# Tuning a nanobody against a DNA methyltransferase

An arginine stands out on one helix of the target, an adenine-specific site-specific DNA-methyltransferase, where it lies between a greasy patch and a glutamate. The binder is a nanobody whose CDR loops cover this surface.

Target sequence: MAHLAEEMIRMNRKKQEEIRGFLAWLEDFIGAGVDDLSNKTKVQAYYEIEFPELLAVLKKKKRKLACDPSRRAFGEDLRREYSATVEKLAPLLLRIGEVDRLIDAIVYRLYGLTAEEVAIVEGSLS

Starting nanobody: QVQLVESGGGVVQPGRSLRLSCAASGSISYSISMGWYRQAPGKQRELVASIDIVLEEINYADSVKGRFTISRDNSKNTMYLQMNSLKPEDTAVYYCYARGVRLTRGRRPEADDYWGQGTQVTVSS

The two are predicted to dock like this:
Amino acid sequence: MAHLAEEMIRMNRKKQEEIRGFLAWLEDFIGAGVDDLSNKTKVQAYYEIEFPELLAVLKKKKRKLACDPSRRAFGEDLRREYSATVEKLAPLLLRIGEVDRLIDAIVYRLYGLTAEEVAIVEGSLS
Amino acid sequence: QVQLVESGGGVVQPGRSLRLSCAASGSISYSISMGWYRQAPGKQRELVASIDIVLEEINYADSVKGRFTISRDNSKNTMYLQMNSLKPEDTAVYYCYARGVRLTRGRRPEADDYWGQGTQVTVSS
């Protein structure tokens, strides 16, 4: 149990480091802060959407950008970087999902606890 | 398309060493884990050694700890198993294994498992 939780923490740290790296690159690329976009939630979770949707989100906010997102070069550079970061995230996302499901199954089986009881126990350990 | 090719098997006397190699012919851009399994006649396939690439951890079966060493050469996309102090109980077909990831529609990651064809290791006097 504690070993699986430590693995989960390590994998989520790796996930967040990659996300931060991509978003920092993106802010330089578009010349604008992601937090200043009204649709920032989709941009912050870019790995959950397909590339055409990410491009469309940025095009809707073109007045906030220091560049023209309608240009072919913009789409090509964005796609290249998007694909690279999603390929790095994919193994992390798979393993996080698998470990999360394993932890849930172990906790339920060992203690026969409801979700509320699990939350109480996990809160006293943090 | 990924193919795993083992080499280095053979017949050796007890106490001797062998080094197995596993070369990937194709792109495994984001492997999750890689390793060696073995199967003796009439027995189930068992894990021998593995590398968890995501967490950078190496695991060994208790029966081979201290005798076998798994390693990887990233530049050659090749994995190795150094088998020292071989025993008759190590006689088996050794399989190279890799687990990769692919993205499906909707950005859902899915695992893909790859197996080599196996290489025979026989330890006998």

Every structure and outcome here comes from a prediction model, and none from an experiment. Numbering is sequential along each chain, not an antibody scheme. Substitutions are always in the binder, and each trial is compared with the parent, the best design so far.

## Trial 1

Q: Arg99 in CDR3 forms a salt bridge with the target's Glu98. What does Arg99Ala do?

A: Predicted affinity falls sharply, and the model cannot place the binder with confidence. Alanine has neither charge nor reach, so the lost bridge is probably an anchor.

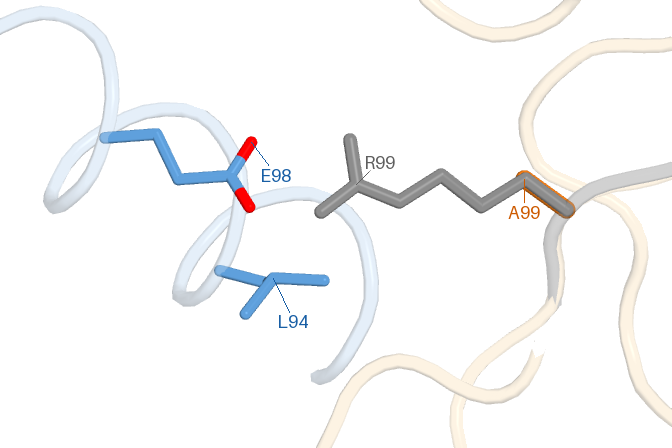
Arg99Ala laid onto the parent's pose near target Leu94 and Glu98, with the old side chain gray, the new one orange and target residues blue. Each close-up shows one of several predicted models, with close polar atoms joined by dashes; the description keeps to bonds found in a majority of the models.

## Trial 2

Q: Leu103 in CDR3 rests on the target's Val86 and Ala90. How does Leu103Gly compare?

A: It ranks about level. Glycine makes no lasting contact, and binder Arg107 loses its bridge to target Glu50, while binder Val54 gains target Leu92. The leucine's packing seems dispensable, so the parent stays.

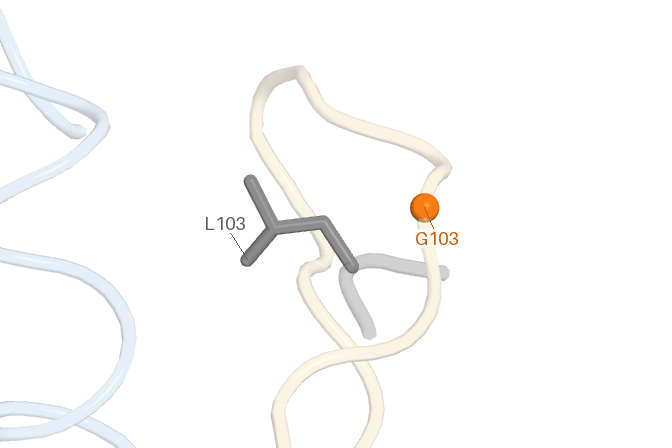
Leu103Gly, with the old binder laid onto the new pose.

## Trial 3

Q: Tyr30 in CDR1 lies against target Glu87 and Pro91. In CDR3, Leu103 covers target Val86 and Ala90, while Arg107 lies along target Glu48 to Glu50, pairing with Glu50 and hydrogen-bonding to Tyr82. What follows from Tyr30His, Leu103Asn and Arg107Asn?

A: Predicted affinity rises, and all three carry forward. His30 keeps the tyrosine's partners, Asn103 has no stable partner, and Asn107 hydrogen-bonds to the backbone of target Glu48. A short amide may suit that backbone, though the credit cannot be divided.

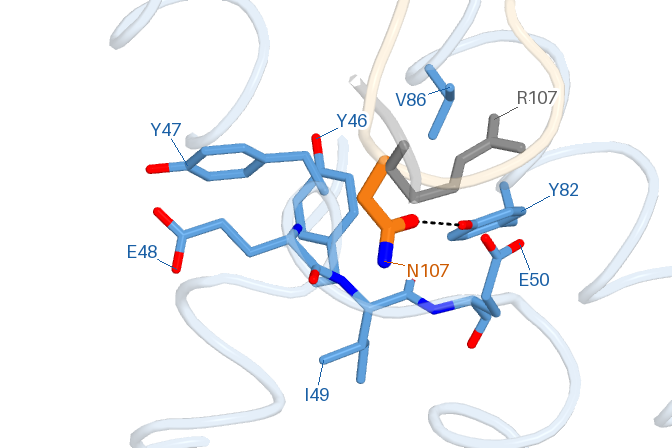
Arg107Asn beside target Tyr46 to Glu50, Tyr82 and Val86.

## Trial 4

Q: Neither Met34 in CDR1 nor Asn103 in CDR3 holds a contact with the target. How do Met34Leu and Asn103Leu fare?

A: The pair comes out ahead in the prediction and joins the parent. Leu103 again covers target Val86 and Ala90, and binder Asn107 gains a bond to the backbone of target Tyr47. Leu34 stays off the interface. Restored packing could help, but removing it in trial 2 made little difference, so an indirect effect of Leu34 is also plausible.

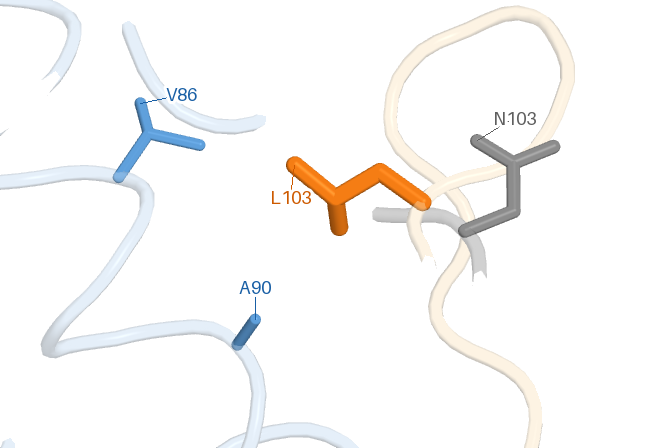
Asn103Leu near target Val86 and Ala90, with the old binder laid onto the new pose.

## Trial 5

Q: Leu55 in CDR2 touches target Glu7 and Met11. In CDR3, Val101 sits on target Ala90, Pro91 and Leu94, and the Gly106 backbone bonds to target Glu50. What about Leu55Ile, Val101Ile and Gly106Asp?

A: The variant ranks far lower, with no reliable placement. The isoleucines may fit poorly in snug sites, or the aspartate may repel target Glu50. Any of them could be responsible.

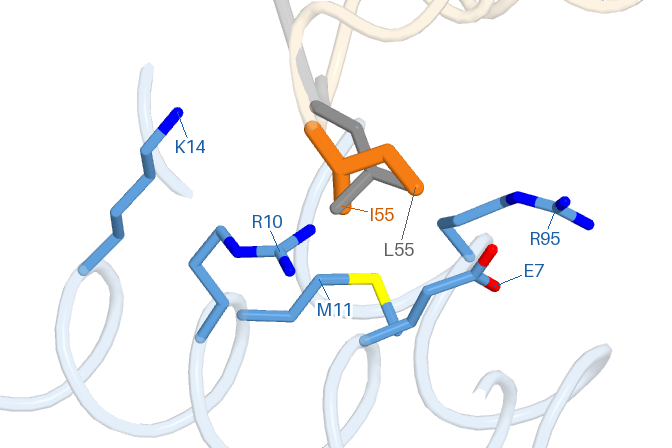
Leu55Ile among target Glu7, Arg10, Met11, Lys14 and Arg95.

## Trial 6

Q: Asp52 in CDR2 pairs with target Arg95, Leu103 meets target Val86 and Ala90, and Gly106 bonds to target Glu50. Where do Asp52Ala, Leu103Ser and Gly106Leu lead?

A: Predicted affinity is much lower. Ala52 and Ser103 have no steady partners, Leu106 only grazes target Glu50, and binder Asn107 loses its bonds to target Ile49 and Tyr82. Since position 103 tolerated glycine, the lost salt bridge and disturbed loop bonds are likelier causes.

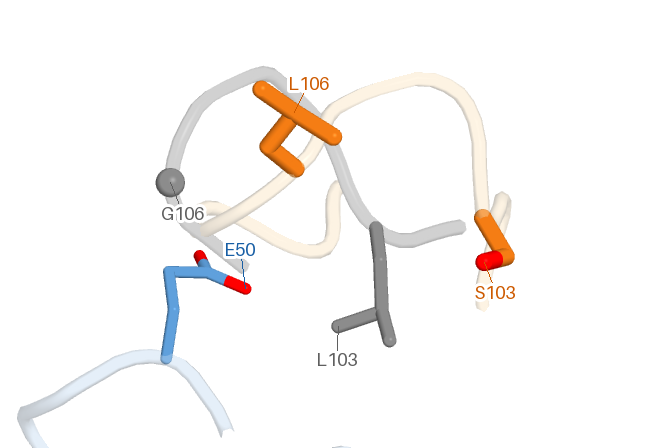
Gly106Leu and Leu103Ser with target Glu50, the old binder laid onto the new pose.

## Trial 7

Q: Leu55 contacts target Glu7 and Met11, and Glu57 in CDR2 bridges to target Arg10 while close to the like-charged Glu7. Asn107 touches target Glu48 and bonds to target Tyr82 and the backbone of Tyr47 and Ile49. What do Leu55Met, Glu57Gln and Asn107His bring?

A: The predicted effect is strongly negative. Met55 keeps the packing and adds target Arg10, but neutral Gln57 only brushes that arginine. His107 retains target Tyr82 and meets Glu50, without the backbone bonds. These polar losses may outweigh any relief from repulsion.

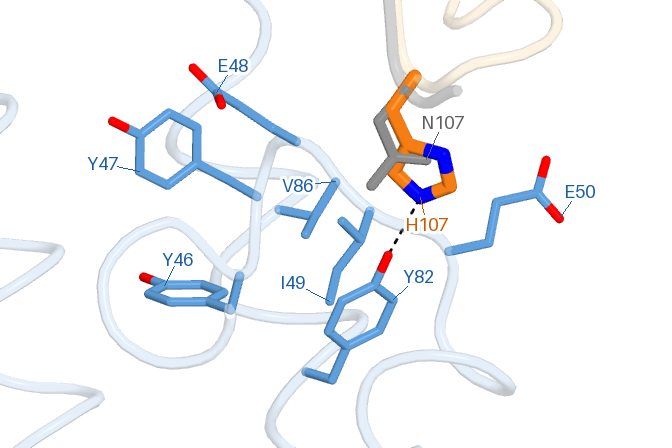
Asn107His beside target Tyr46 to Glu50, Tyr82 and Val86.

## Trial 8

Q: Arg105 in CDR3 only skims target Glu50. What is the effect of Arg105Asn?

A: Predicted affinity holds steady, and the parent stays. The asparagine is just as peripheral, suggesting that the positive charge adds little.

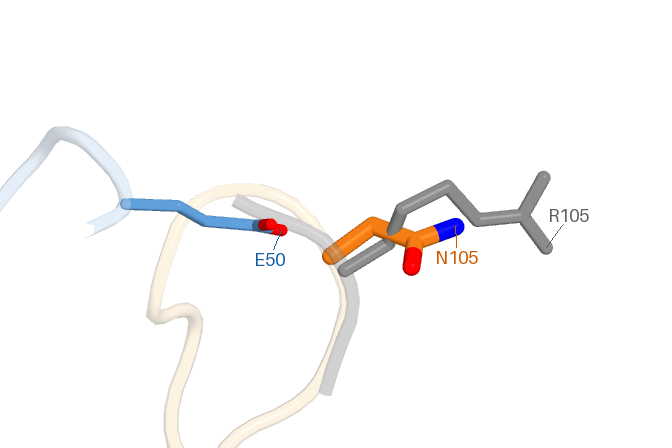
Arg105Asn near target Glu50.

## Trial 9

Q: Gly106 bonds to target Glu50 through its backbone. How does Gly106His rank?

A: It roughly ties and is not kept. The bond survives, probably because it needs no particular side chain, although binder Leu103 slips off target Val86 and binder Asn107 off target Glu48.

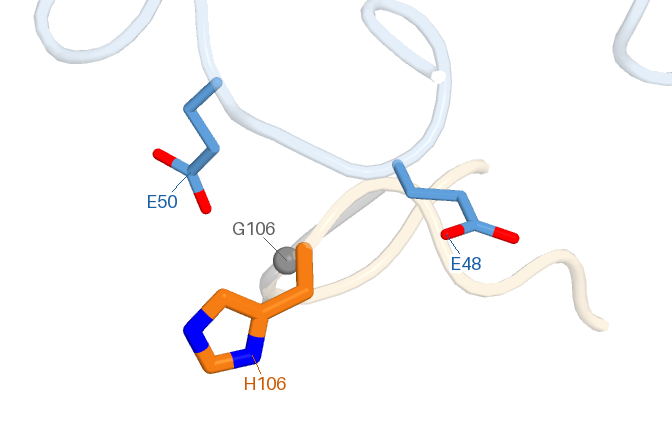
Gly106His near target Glu48 and Glu50.

## Trial 10

Q: Gly100 and Glu110 in CDR3 each make only glancing contact with target Leu94. What happens with Gly100Lys and Glu110Tyr?

A: The predicted effect is neutral, leaving the parent in place. Lys100 finds no partner and Tyr110 remains marginal, so the added bulk apparently goes unused.

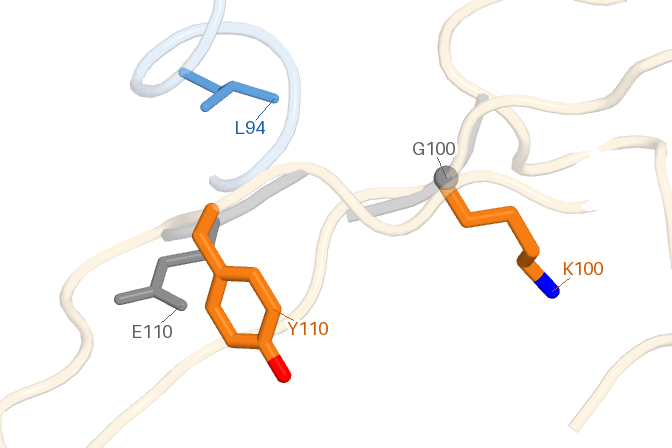
Glu110Tyr and Gly100Lys near target Leu94.

## Trial 11

Q: Asn107 bonds to target Tyr82 and the backbone of target Tyr47 and Ile49. What does Asn107Lys do alone?

A: It comes out behind in the prediction. Lysine hardly reaches target Glu50, the hydrogen bonds vanish, and binder Val101 and Leu103 leave target Ala90. An amide both donates and accepts hydrogen bonds, which probably seats CDR3 better than a flexible positive side chain, even beside glutamates.

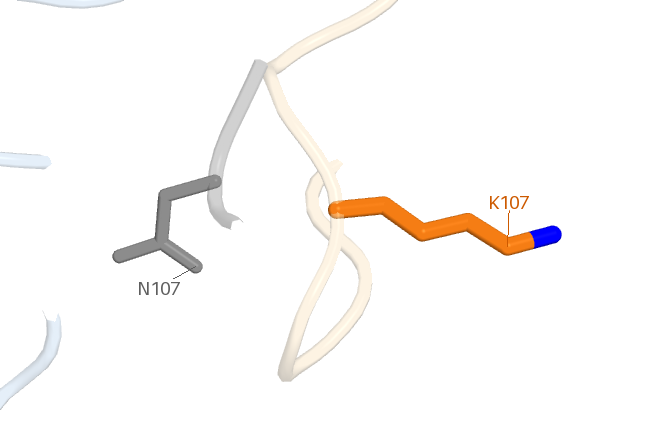
Asn107Lys, with the old binder laid onto the new pose.

## Trial 12

Q: Ser29 in CDR1 has no regular contact with the target. What comes of Ser29Glu?

A: Predicted affinity is higher, and this becomes the parent. Glu29 has no steady partner either, and binder Asn107 stops packing against target Glu48. The contacts do not explain the gain.

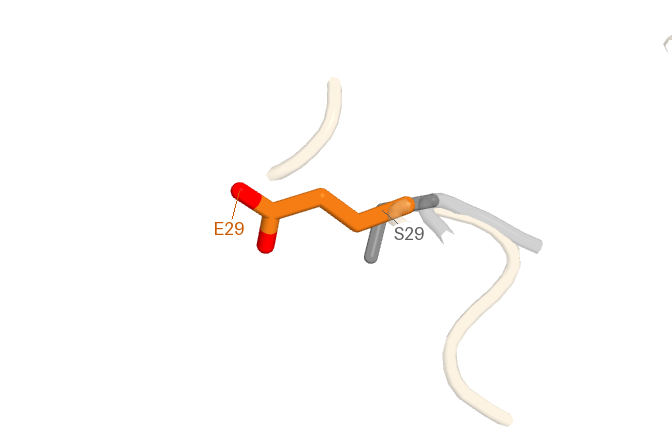
Ser29Glu on the binder, with no target residue close enough to draw.

## Trial 13

Q: Asp52 forms a salt bridge with target Arg95, and Arg105 skims target Glu50. How do Asp52Asn and Arg105Trp compare?

A: The variant ranks lower. Asn52 loses the bridge and merely grazes target Glu7, while Trp105 stays peripheral. Asparagine keeps aspartate's shape without its charge, so with trial 6 this points to the charge, though tryptophan may contribute.

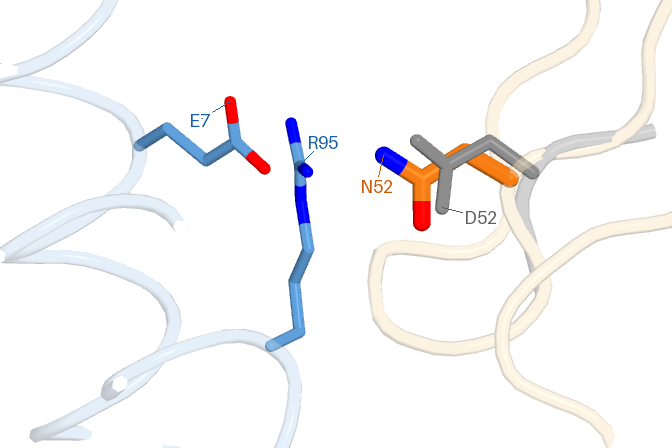
Asp52Asn near target Glu7 and Arg95.

## Trial 14

Q: Ile53 in CDR2 makes no sustained contact with the target. What does Ile53Gly change?

A: The ranking hardly moves, so the parent stays. Gly53 also has no partner, while binder Val101 loses target Leu94 and binder Asn107 gains target Glu50. The isoleucine side chain seems unnecessary.

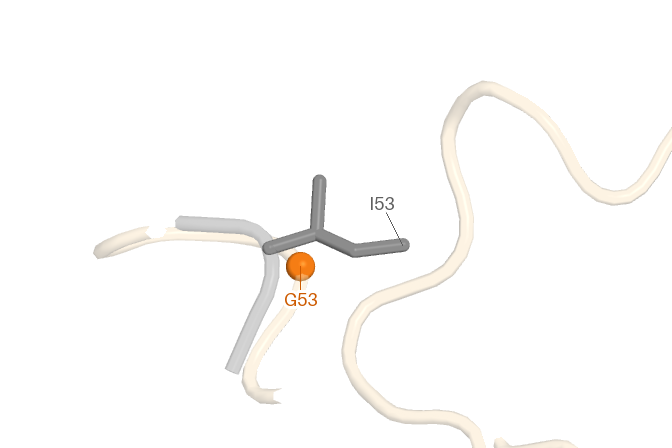
Ile53Gly, with no target residue near enough to show.

## Trial 15

Q: Ile58 in CDR2 likewise sits off the interface. How does Ile58Thr do?

A: Predicted affinity is essentially unchanged, and isoleucine is retained. Threonine makes no contact either, which probably explains why its polarity is tolerated.

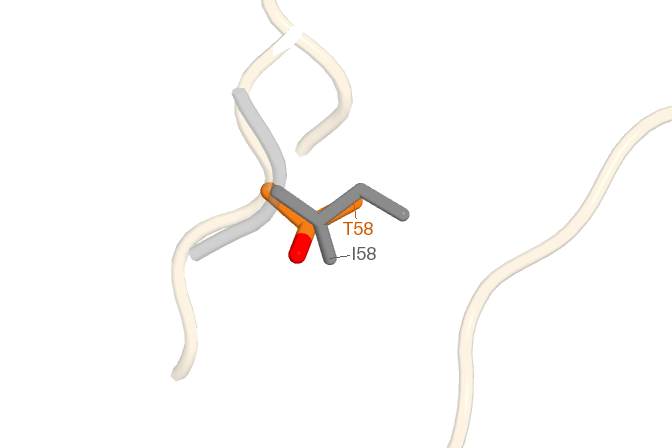
Ile58Thr, with no target residue in drawing range.

## Trial 16

Q: Val54 in CDR2 nestles against target Met11, Pro91 and Arg95. Leu55 meets target Glu7, Arg10 and Met11, with a backbone bond to Arg10, and Pro109 in CDR3 rests on target Leu93 and Leu94. What follows from Val54Phe, Leu55Glu and Pro109Phe?

A: The design falls far behind in the prediction, and its position on the target becomes uncertain. The rings may crowd sites suited to compact residues, and Glu55 would bring negative charge near target Glu7. No single cause is isolated.

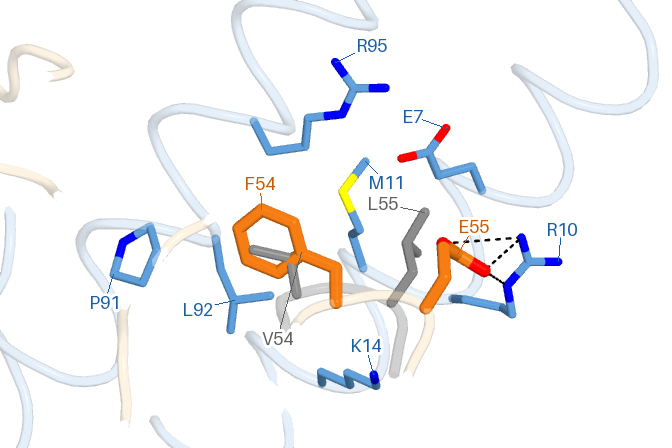
Val54Phe and Leu55Glu among target Glu7, Arg10, Met11, Lys14, Pro91, Leu92 and Arg95.

## Trial 17

Q: Ile32 in CDR1 lies on target Pro91 and Leu94. What does Ile32Lys do?

A: Predicted affinity falls steeply. Lys32 keeps only target Pro91, binder His30 loses target Glu87 and Lys88, and binder Asp52 parts from target Arg95. A positive charge on this greasy patch, near that arginine, probably disrupts both packing and pairing.

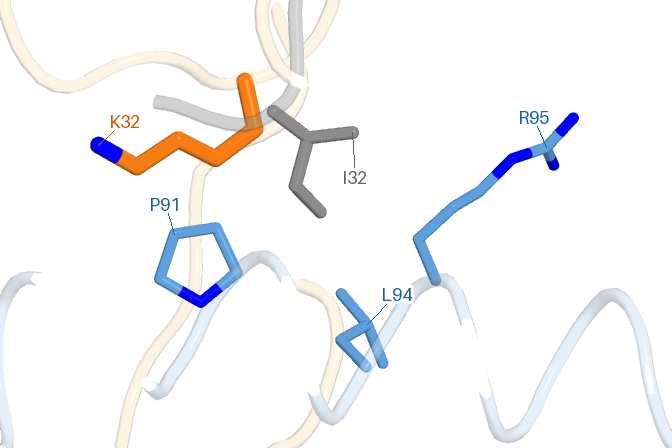
Ile32Lys near target Pro91, Leu94 and Arg95.

## What this target wants

The best design is that of trial 12, carrying Ser29Glu, Tyr30His, Met34Leu and Arg107Asn. It ranks far higher than the start, with moderate confidence in its predicted interface.

Final nanobody: QVQLVESGGGVVQPGRSLRLSCAASGSIEHSISLGWYRQAPGKQRELVASIDIVLEEINYADSVKGRFTISRDNSKNTMYLQMNSLKPEDTAVYYCYARGVRLTRGNRPEADDYWGQGTQVTVSS

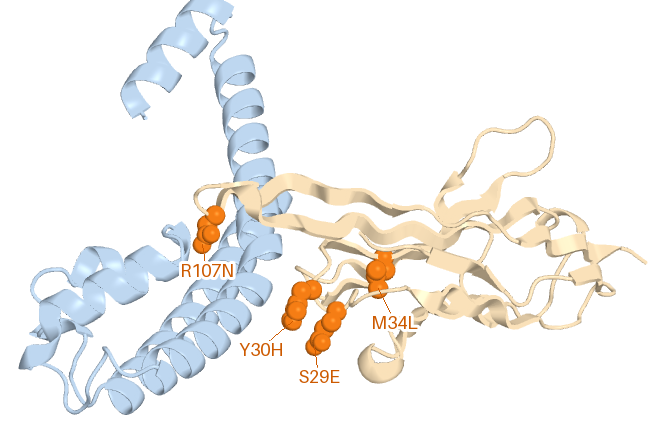
The final complex, with the target pale blue, the binder pale orange and side chains that differ from the start as orange spheres.

The predictions favor a compact nonpolar center: binder Ile32, Val54, Val101 and Pro109 over the target helix from Ala90 to Arg95, with binder Leu55 on target Met11. Only Ile32 was tested alone.

Around it they favor matched charges, most clearly binder Arg99 against target Glu98, then binder Asp52 against target Arg95. Binder Glu57 and Glu56 also pair with target Arg10 and Lys14, though their separate worth is unknown. At binder position 107, they favor a short amide that bonds to the target's backbone and Tyr82.

Binder positions 53, 58, 100, 103, 105 and 110 appear tolerant, as does 106 if its backbone bond survives. The predictions argue against lysine at 32 or 107 and against breaking the salt bridges, and more tentatively against extra bulk in the nonpolar center.